# Substitutions in an antibody against a Lactobacillus MerR-type protein

The target is a Lactobacillus protein containing a MerR-type helix-turn-helix domain. The antibody's site is mostly helical, with some loop residues, and mixes charged and hydrophobic side chains.

Target sequence: MSKIDRFEVADRLGVTTRTLRRWNNQGRLVPFRDATNHPYYTTDQIENFLMKGHKIKHRIIWTSKHLNKTKLVTLLSKYSKEYLVLQSSNISLGEDIQLSRIITYALNYQLGELIICKDQLINQQAFEVLRTFLRRFNVKVTSID

Starting antibody Fv: VH: EVKLVESEGGLVQPGSSMKFSCTASGFTFRIYAMAWVRQVPGKGLEWVANIYLLGGKTDYLDSLKSRFIISRDNAKNILYLQMSSLKSEDTATYYCARTRYRKGMEYWGQGTTLTVSS VL: DIVMTQSQKFMSTSVGDRVSVTCKASQNIGDRLAWYQQKPGQSPKALIYSASNRASGVPDRFTGSGSGTDFTLTINNVQSEDLAYFCQQYNSKPYTFGGGTKLEIK

All structures and changes in binding described here were predicted, not measured. Antibody residues are labelled heavy or light and numbered sequentially along each chain.

Initially, CDR-H1 lay against target R12, T43 and E47, CDR-H2 covered target R12, L13, G14 and L50, and CDR-H3 met target F7, E8 and D11. Each round modified the running best and was compared with it.

## Round 1: heavy R100T

Heavy R100, in CDR-H3, formed a salt bridge with target E8 but sat near the like charge of target R12. Once R100T was introduced, the antibody became a far tighter binder in the prediction, and the substitution was kept.

Threonine only grazed target E8, D11 and R12, while heavy Y101 and R102 gained backbone hydrogen bonds to target E8. Relieving repulsion and letting the loop settle probably outweighed the lost salt bridge.

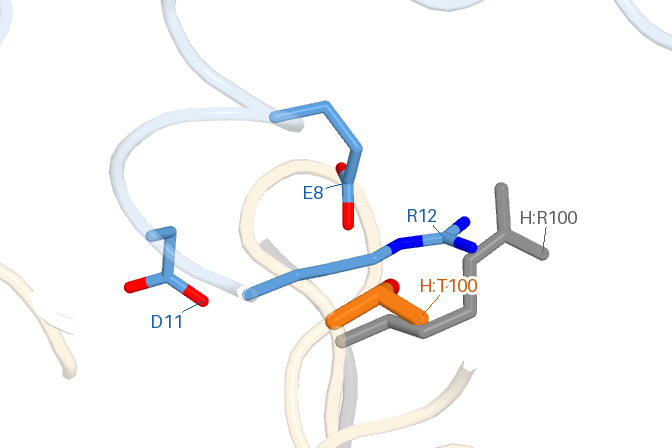
Heavy R100T beside target E8, D11 and R12, with the old side chain gray, the new one orange and target residues blue. Dashes in these pictures mark polar contacts in a single prediction; a bond that most other predictions lack is treated as absent in the text.

## Round 2: heavy I31L and R102Y

Heavy I31, in CDR-H1, rested on target T43 and E47 and made a backbone hydrogen bond to target R12. Heavy R102, in CDR-H3, made one to target E8. According to the prediction, this variant bound better than the running best, and both substitutions were carried forward.

Leucine preserved isoleucine's contacts. Tyrosine kept the backbone bond, packed against target D5 and E8, and hydrogen-bonded to D5. That added contact may explain the gain, although neither substitution was tested alone.

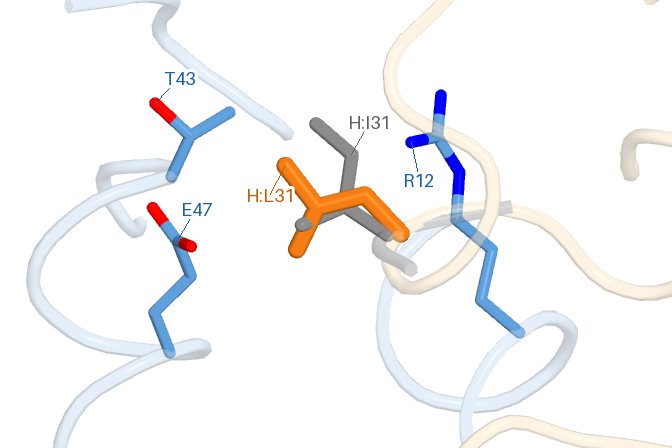
Heavy I31L with target R12, T43 and E47.

## Round 3: heavy Y52T and L53K

In CDR-H2, heavy Y52 covered target R12, L13 and G14. Heavy L53 touched target R12, L13 and L50, with a backbone-to-backbone hydrogen bond to R12. With Y52T and L53K, the antibody ended up with far worse predicted binding.

The variant could not be placed reliably on the target. Losing a broad ring and bringing a positive charge near leucines and an arginine could both have hurt.

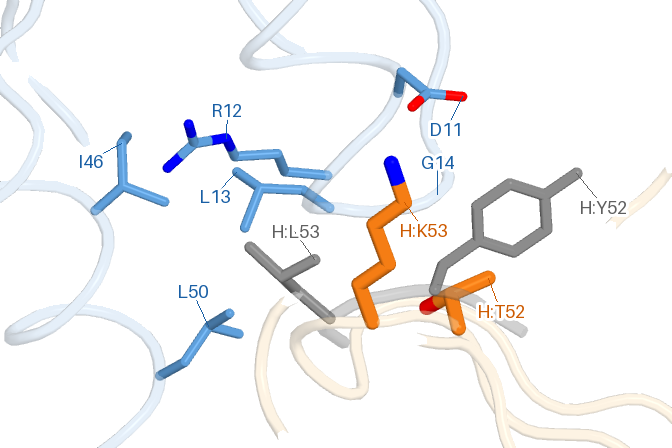
Heavy L53K and Y52T with target D11, R12, L13, G14, I46 and L50.

## Round 4: heavy L53M and Y101N

Heavy L53 sat against target R12, L13 and L50. Heavy Y101, in CDR-H3, lay across target F7, E8 and D11, making backbone hydrogen bonds to the latter two. Once L53M and Y101N were introduced, the antibody was predicted to become a much weaker binder.

No dependable structure of the complex emerged. Asparagine offers little of tyrosine's packing surface, a plausible cause, but methionine may also have contributed.

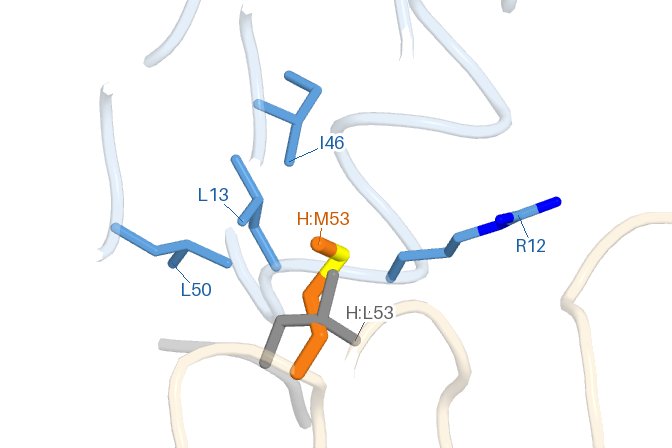
Heavy L53M, laid onto the earlier design's pose, with target R12, L13, I46 and L50.

## Round 5: heavy Y52R and L54Y

Heavy Y52 covered target R12 through G14, and heavy L54, also in CDR-H2, touched target L13 and H54. According to the prediction, this variant bound far worse than the running best.

Arginine contacted target R12 and G14 and hydrogen-bonded to the backbone of target D11, while the new tyrosine met target M51. Neither touched target L13, suggesting that a polar bond could not replace this hydrophobic packing.

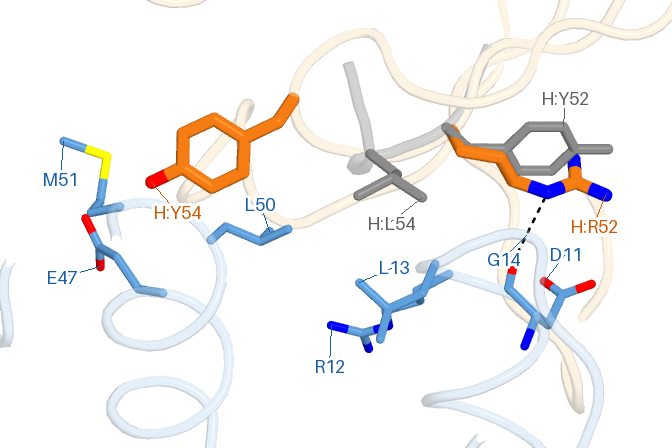
Heavy L54Y and Y52R with target D11, R12, L13, G14, E47, L50 and M51, the old binder laid onto the new pose.

## Round 6: heavy R30E and Y102F

Heavy R30, in CDR-H1, formed a salt bridge with target E47. Heavy Y102 packed against and hydrogen-bonded to target D5 and E8. As for R30E with Y102F, modelled binding ended up far worse.

The binding geometry was uncertain. Glutamate would be expected to repel target E47, and phenylalanine lacks the hydroxyl that could bond to target D5.

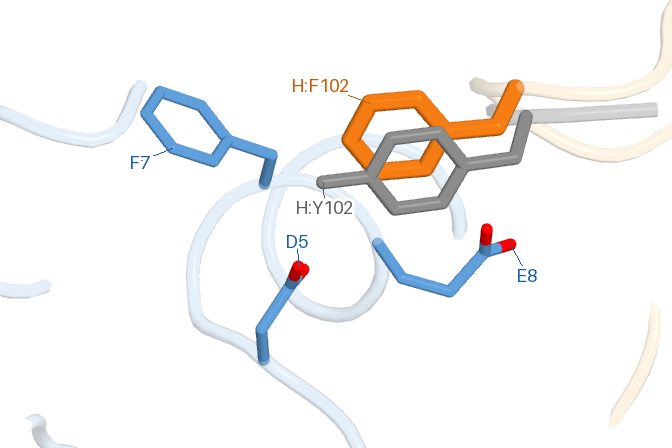
Heavy Y102F, laid onto the earlier design's pose, with target D5, F7 and E8.

## Round 7: heavy T28K, heavy G55E and light I29V

Heavy T28 in CDR-H1, heavy G55 in CDR-H2 and light I29 in CDR-L1 all lacked lasting contact with the target. Once these three substitutions were introduced, the antibody became a tighter binder in the prediction, and all were retained.

Heavy K28 formed a salt bridge with target E47, whereas the other two still made no consistent contact. Charge pairing is a plausible explanation, though its effect was not isolated.

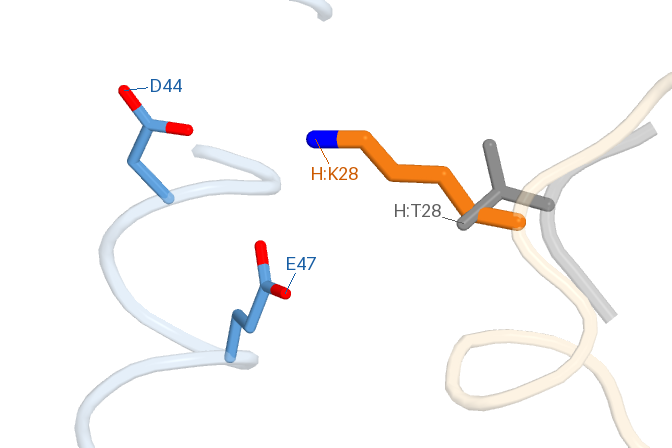
Heavy T28K with target D44 and E47.

## Round 8: heavy Y52D, L54G and T100V

Heavy Y52 and L54 both touched target L13, and heavy T100 brushed target E8, D11 and R12. According to the prediction, this variant bound much worse than the running best.

Its position on the target was unresolved. Aspartate and glycine would strip hydrophobic surface from CDR-H2, while valine's contribution is unknown.

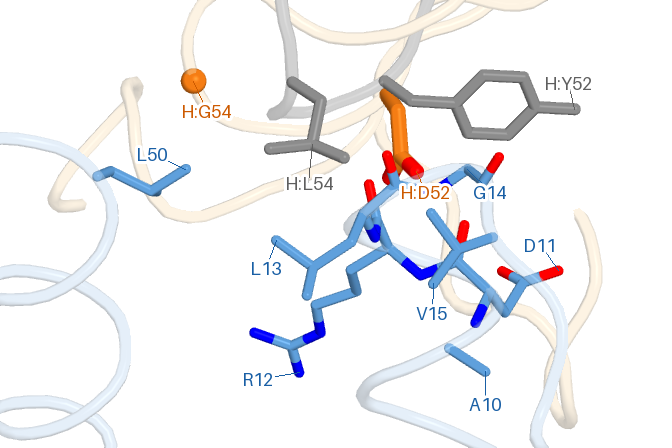
Heavy Y52D and L54G, laid onto the earlier design's pose, with target A10 through V15 and L50.

## Round 9: heavy Y32Q and Y52V

Heavy Y32, in CDR-H1, and heavy Y52 both leaned on target R12. With Y32Q and Y52V, the antibody ended up with far worse computed binding.

Valine still reached target R12, L13 and G14, but glutamine scarcely met R12. Heavy L31 lost its packing against target T43, as did heavy Y102 against target E8. Aromatic rings accommodate arginine well, so removing both may have loosened the interface.

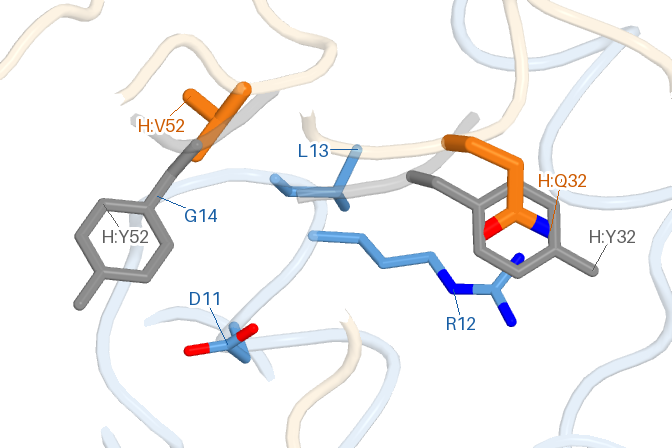
Heavy Y52V and Y32Q with target D11, R12, L13 and G14.

## Round 10: heavy K28M, Y52S and L54I

Heavy K28 paired with target E47, while heavy Y52 and L54 shared target L13. Once K28M, Y52S and L54I were introduced, the antibody was predicted to become a far weaker binder.

There was no trustworthy arrangement to inspect. Methionine cannot form a salt bridge and serine covers much less than tyrosine, so several losses may have combined.

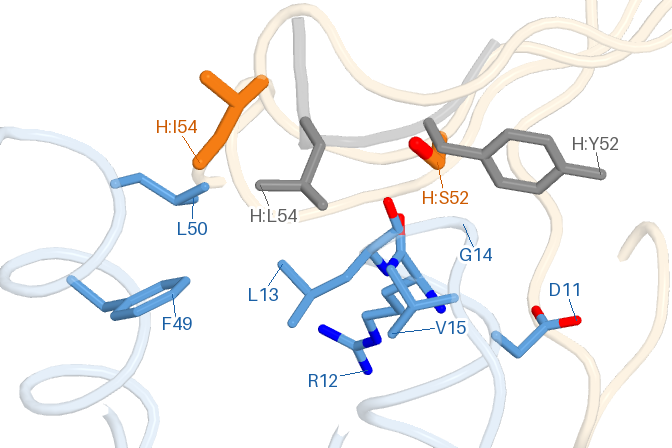
Heavy Y52S and L54I, laid onto the earlier design's pose, with target D11 through V15, F49 and L50.

## Round 11: heavy Y101I

Heavy Y101 spanned target F7, E8 and D11. According to the prediction, the Y101I variant bound worse than the running best.

Isoleucine still touched target E8 and D11 but missed F7, and heavy positions 101 and 102 both lost their backbone bonds to target E8. A new backbone bond between heavy L54 and target L13 evidently did not compensate. Tyrosine's reach and shape probably helped seat CDR-H3.

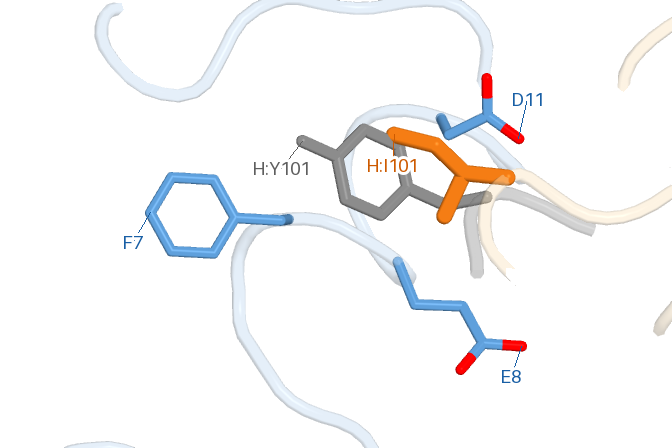
Heavy Y101I with target F7, E8 and D11.

## Round 12: heavy L54P, T100S and Y102R

Heavy L54 touched target L13, heavy T100 skimmed target E8, D11 and R12, and heavy Y102 engaged target D5 and E8. As for this combination, predicted binding ended up much worse.

Proline still met target L13, and serine made little contact. Arginine kept only the backbone bond to target E8. Losing target D5 probably mattered, and proline may have strained CDR-H2.

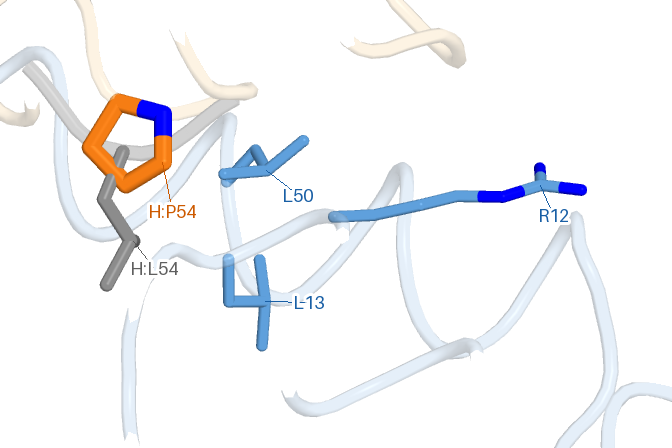
Heavy L54P with target R12, L13 and L50, the old binder laid onto the new pose.

## Round 13: heavy L31D

Heavy L31 rested on target T43 and E47. Once L31D was introduced, the antibody became a weaker binder in the prediction.

Aspartate kept the backbone bond to target R12 but lost T43 and placed a negative charge beside target E47. Repulsion and reduced packing were the likely costs.

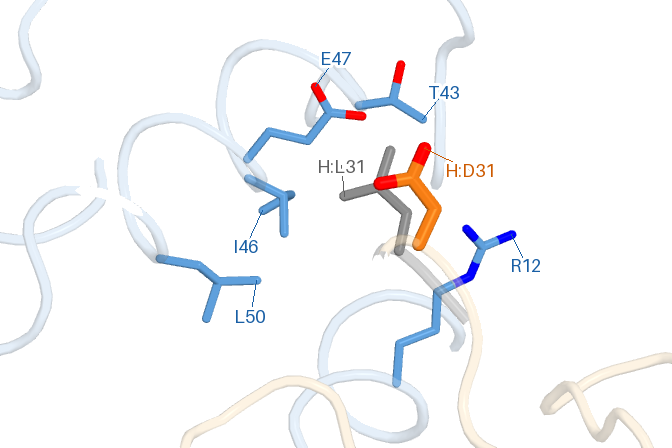
Heavy L31D with target R12, T43, I46, E47 and L50.

## Round 14: heavy L53V

Heavy L53 contacted target R12, L13 and L50. According to the prediction, the L53V variant bound worse than the running best.

Valine retained these partners and the backbone bond to target R12, although heavy Y102 stopped packing against target E8. The local contacts do not explain the decline.

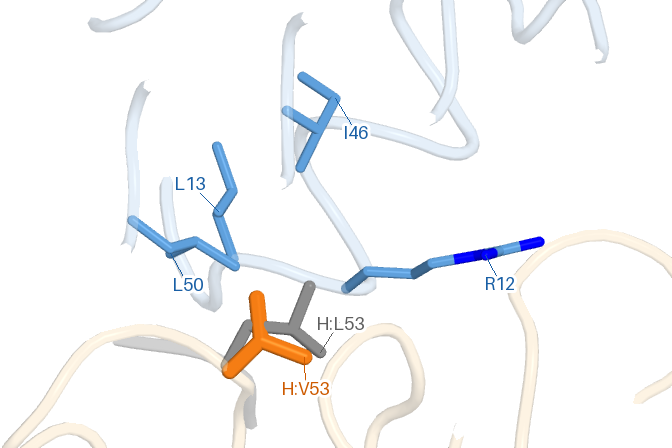
Heavy L53V with target R12, L13, I46 and L50.

## Round 15: heavy R30N

By now, heavy R30 only brushed target L50 and M51. As for R30N, the antibody was predicted to end up binding about as well as before, and the substitution was not kept.

Asparagine hydrogen-bonded to target E47, and heavy L54 gained a backbone bond to target L13. With heavy K28 already pairing with target E47, another partner may have added little.

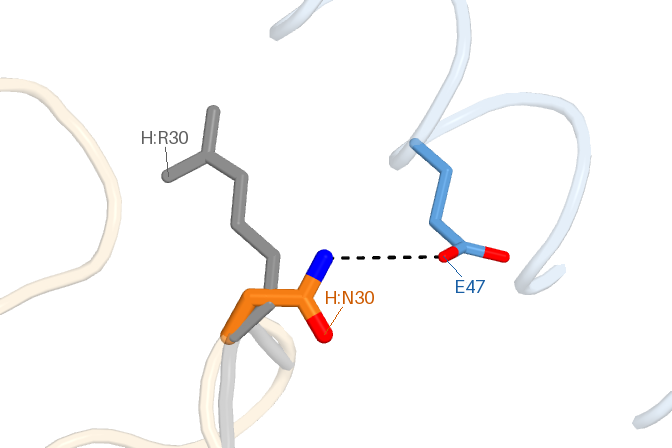
Heavy R30N with target E47, the old binder laid onto the new pose.

## Round 16: heavy L31A and Y101F

Heavy L31 lay against target T43 and E47, and heavy Y101 against target F7, E8 and D11. Once L31A and Y101F were introduced, the antibody became a much weaker binder in the prediction.

Alanine kept only the backbone bond to target R12. Phenylalanine preserved the ring's packing but lost the backbone bond to target E8. Either loss could have contributed.

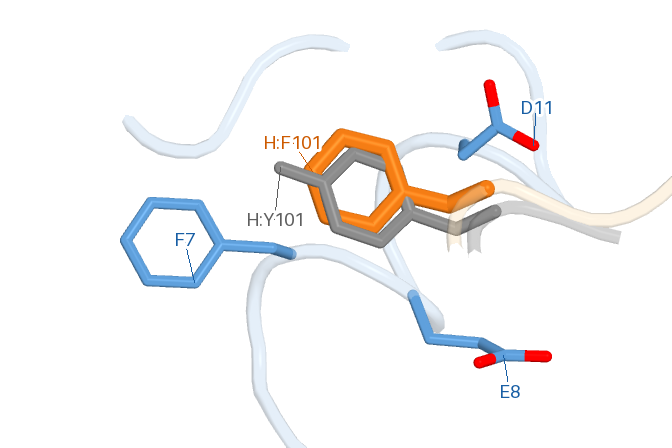
Heavy Y101F with target F7, E8 and D11, the old binder laid onto the new pose.

## Round 17: heavy L31I, L53A and T100S

Heavy L31 touched target T43 and E47, heavy L53 met target R12, L13 and L50, and heavy T100 grazed target E8, D11 and R12. According to the prediction, this variant bound about as well as the running best, which stayed unchanged.

Isoleucine lost the backbone bond to target R12 but additionally reached target I46 and L50. Alanine kept its backbone bond and packed only against target L50. Serine hydrogen-bonded to target E8, and heavy K28 gained a salt bridge with target D44. Gains and losses may have cancelled.

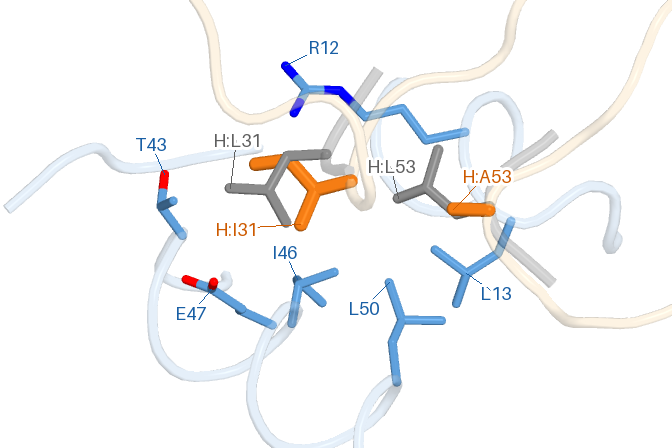
Heavy L31I and L53A with target R12, L13, T43, I46, E47 and L50.

## The resulting design

The best design came from round 7, carrying heavy T28K, I31L, G55E, R100T and R102Y, plus light I29V. Its interface was modelled with confidence, and it was predicted to bind far better than the starting antibody.

Final sequence: VH: EVKLVESEGGLVQPGSSMKFSCTASGFKFRLYAMAWVRQVPGKGLEWVANIYLLEGKTDYLDSLKSRFIISRDNAKNILYLQMSSLKSEDTATYYCARTTYYKGMEYWGQGTTLTVSS VL: DIVMTQSQKFMSTSVGDRVSVTCKASQNVGDRLAWYQQKPGQSPKALIYSASNRASGVPDRFTGSGSGTDFTLTINNVQSEDLAYFCQQYNSKPYTFGGGTKLEIK

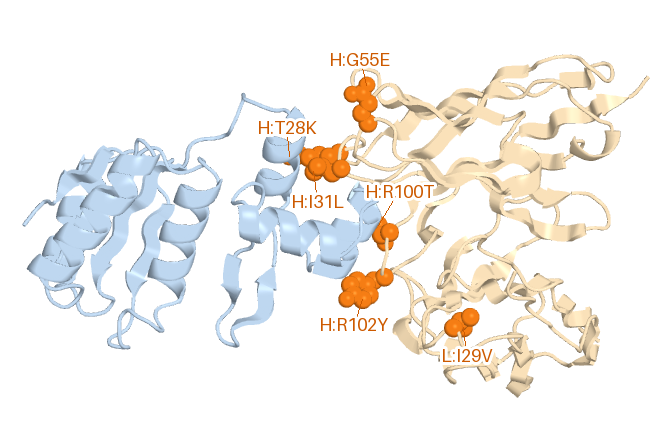
The whole final complex, with the target pale blue, the antibody pale orange and side chains that differ from the start as orange spheres.

## What this target wants

The predictions favor an interface carried by the heavy-chain loops and centred on target R12. Tyrosines at heavy 32 and 52 flanked that arginine, and leucines at heavy 53 and 54 covered target L13. Every variant replacing heavy Y52 fared far worse, though always alongside other substitutions. At heavy 53, valine was unfavorable, whereas alanine was tolerated in one combination.

In CDR-H3, they favor a small polar residue at heavy 100, followed by tyrosines at 101 and 102 to engage target D5, F7, E8 and D11. In CDR-H1, they favor leucine or isoleucine at heavy 31 and, probably, lysine at heavy 28 facing target E47.

They argue against acidic side chains near target E47, arginine at heavy 100 beside target R12, and giving up the aromatic rings, even for new hydrogen bonds.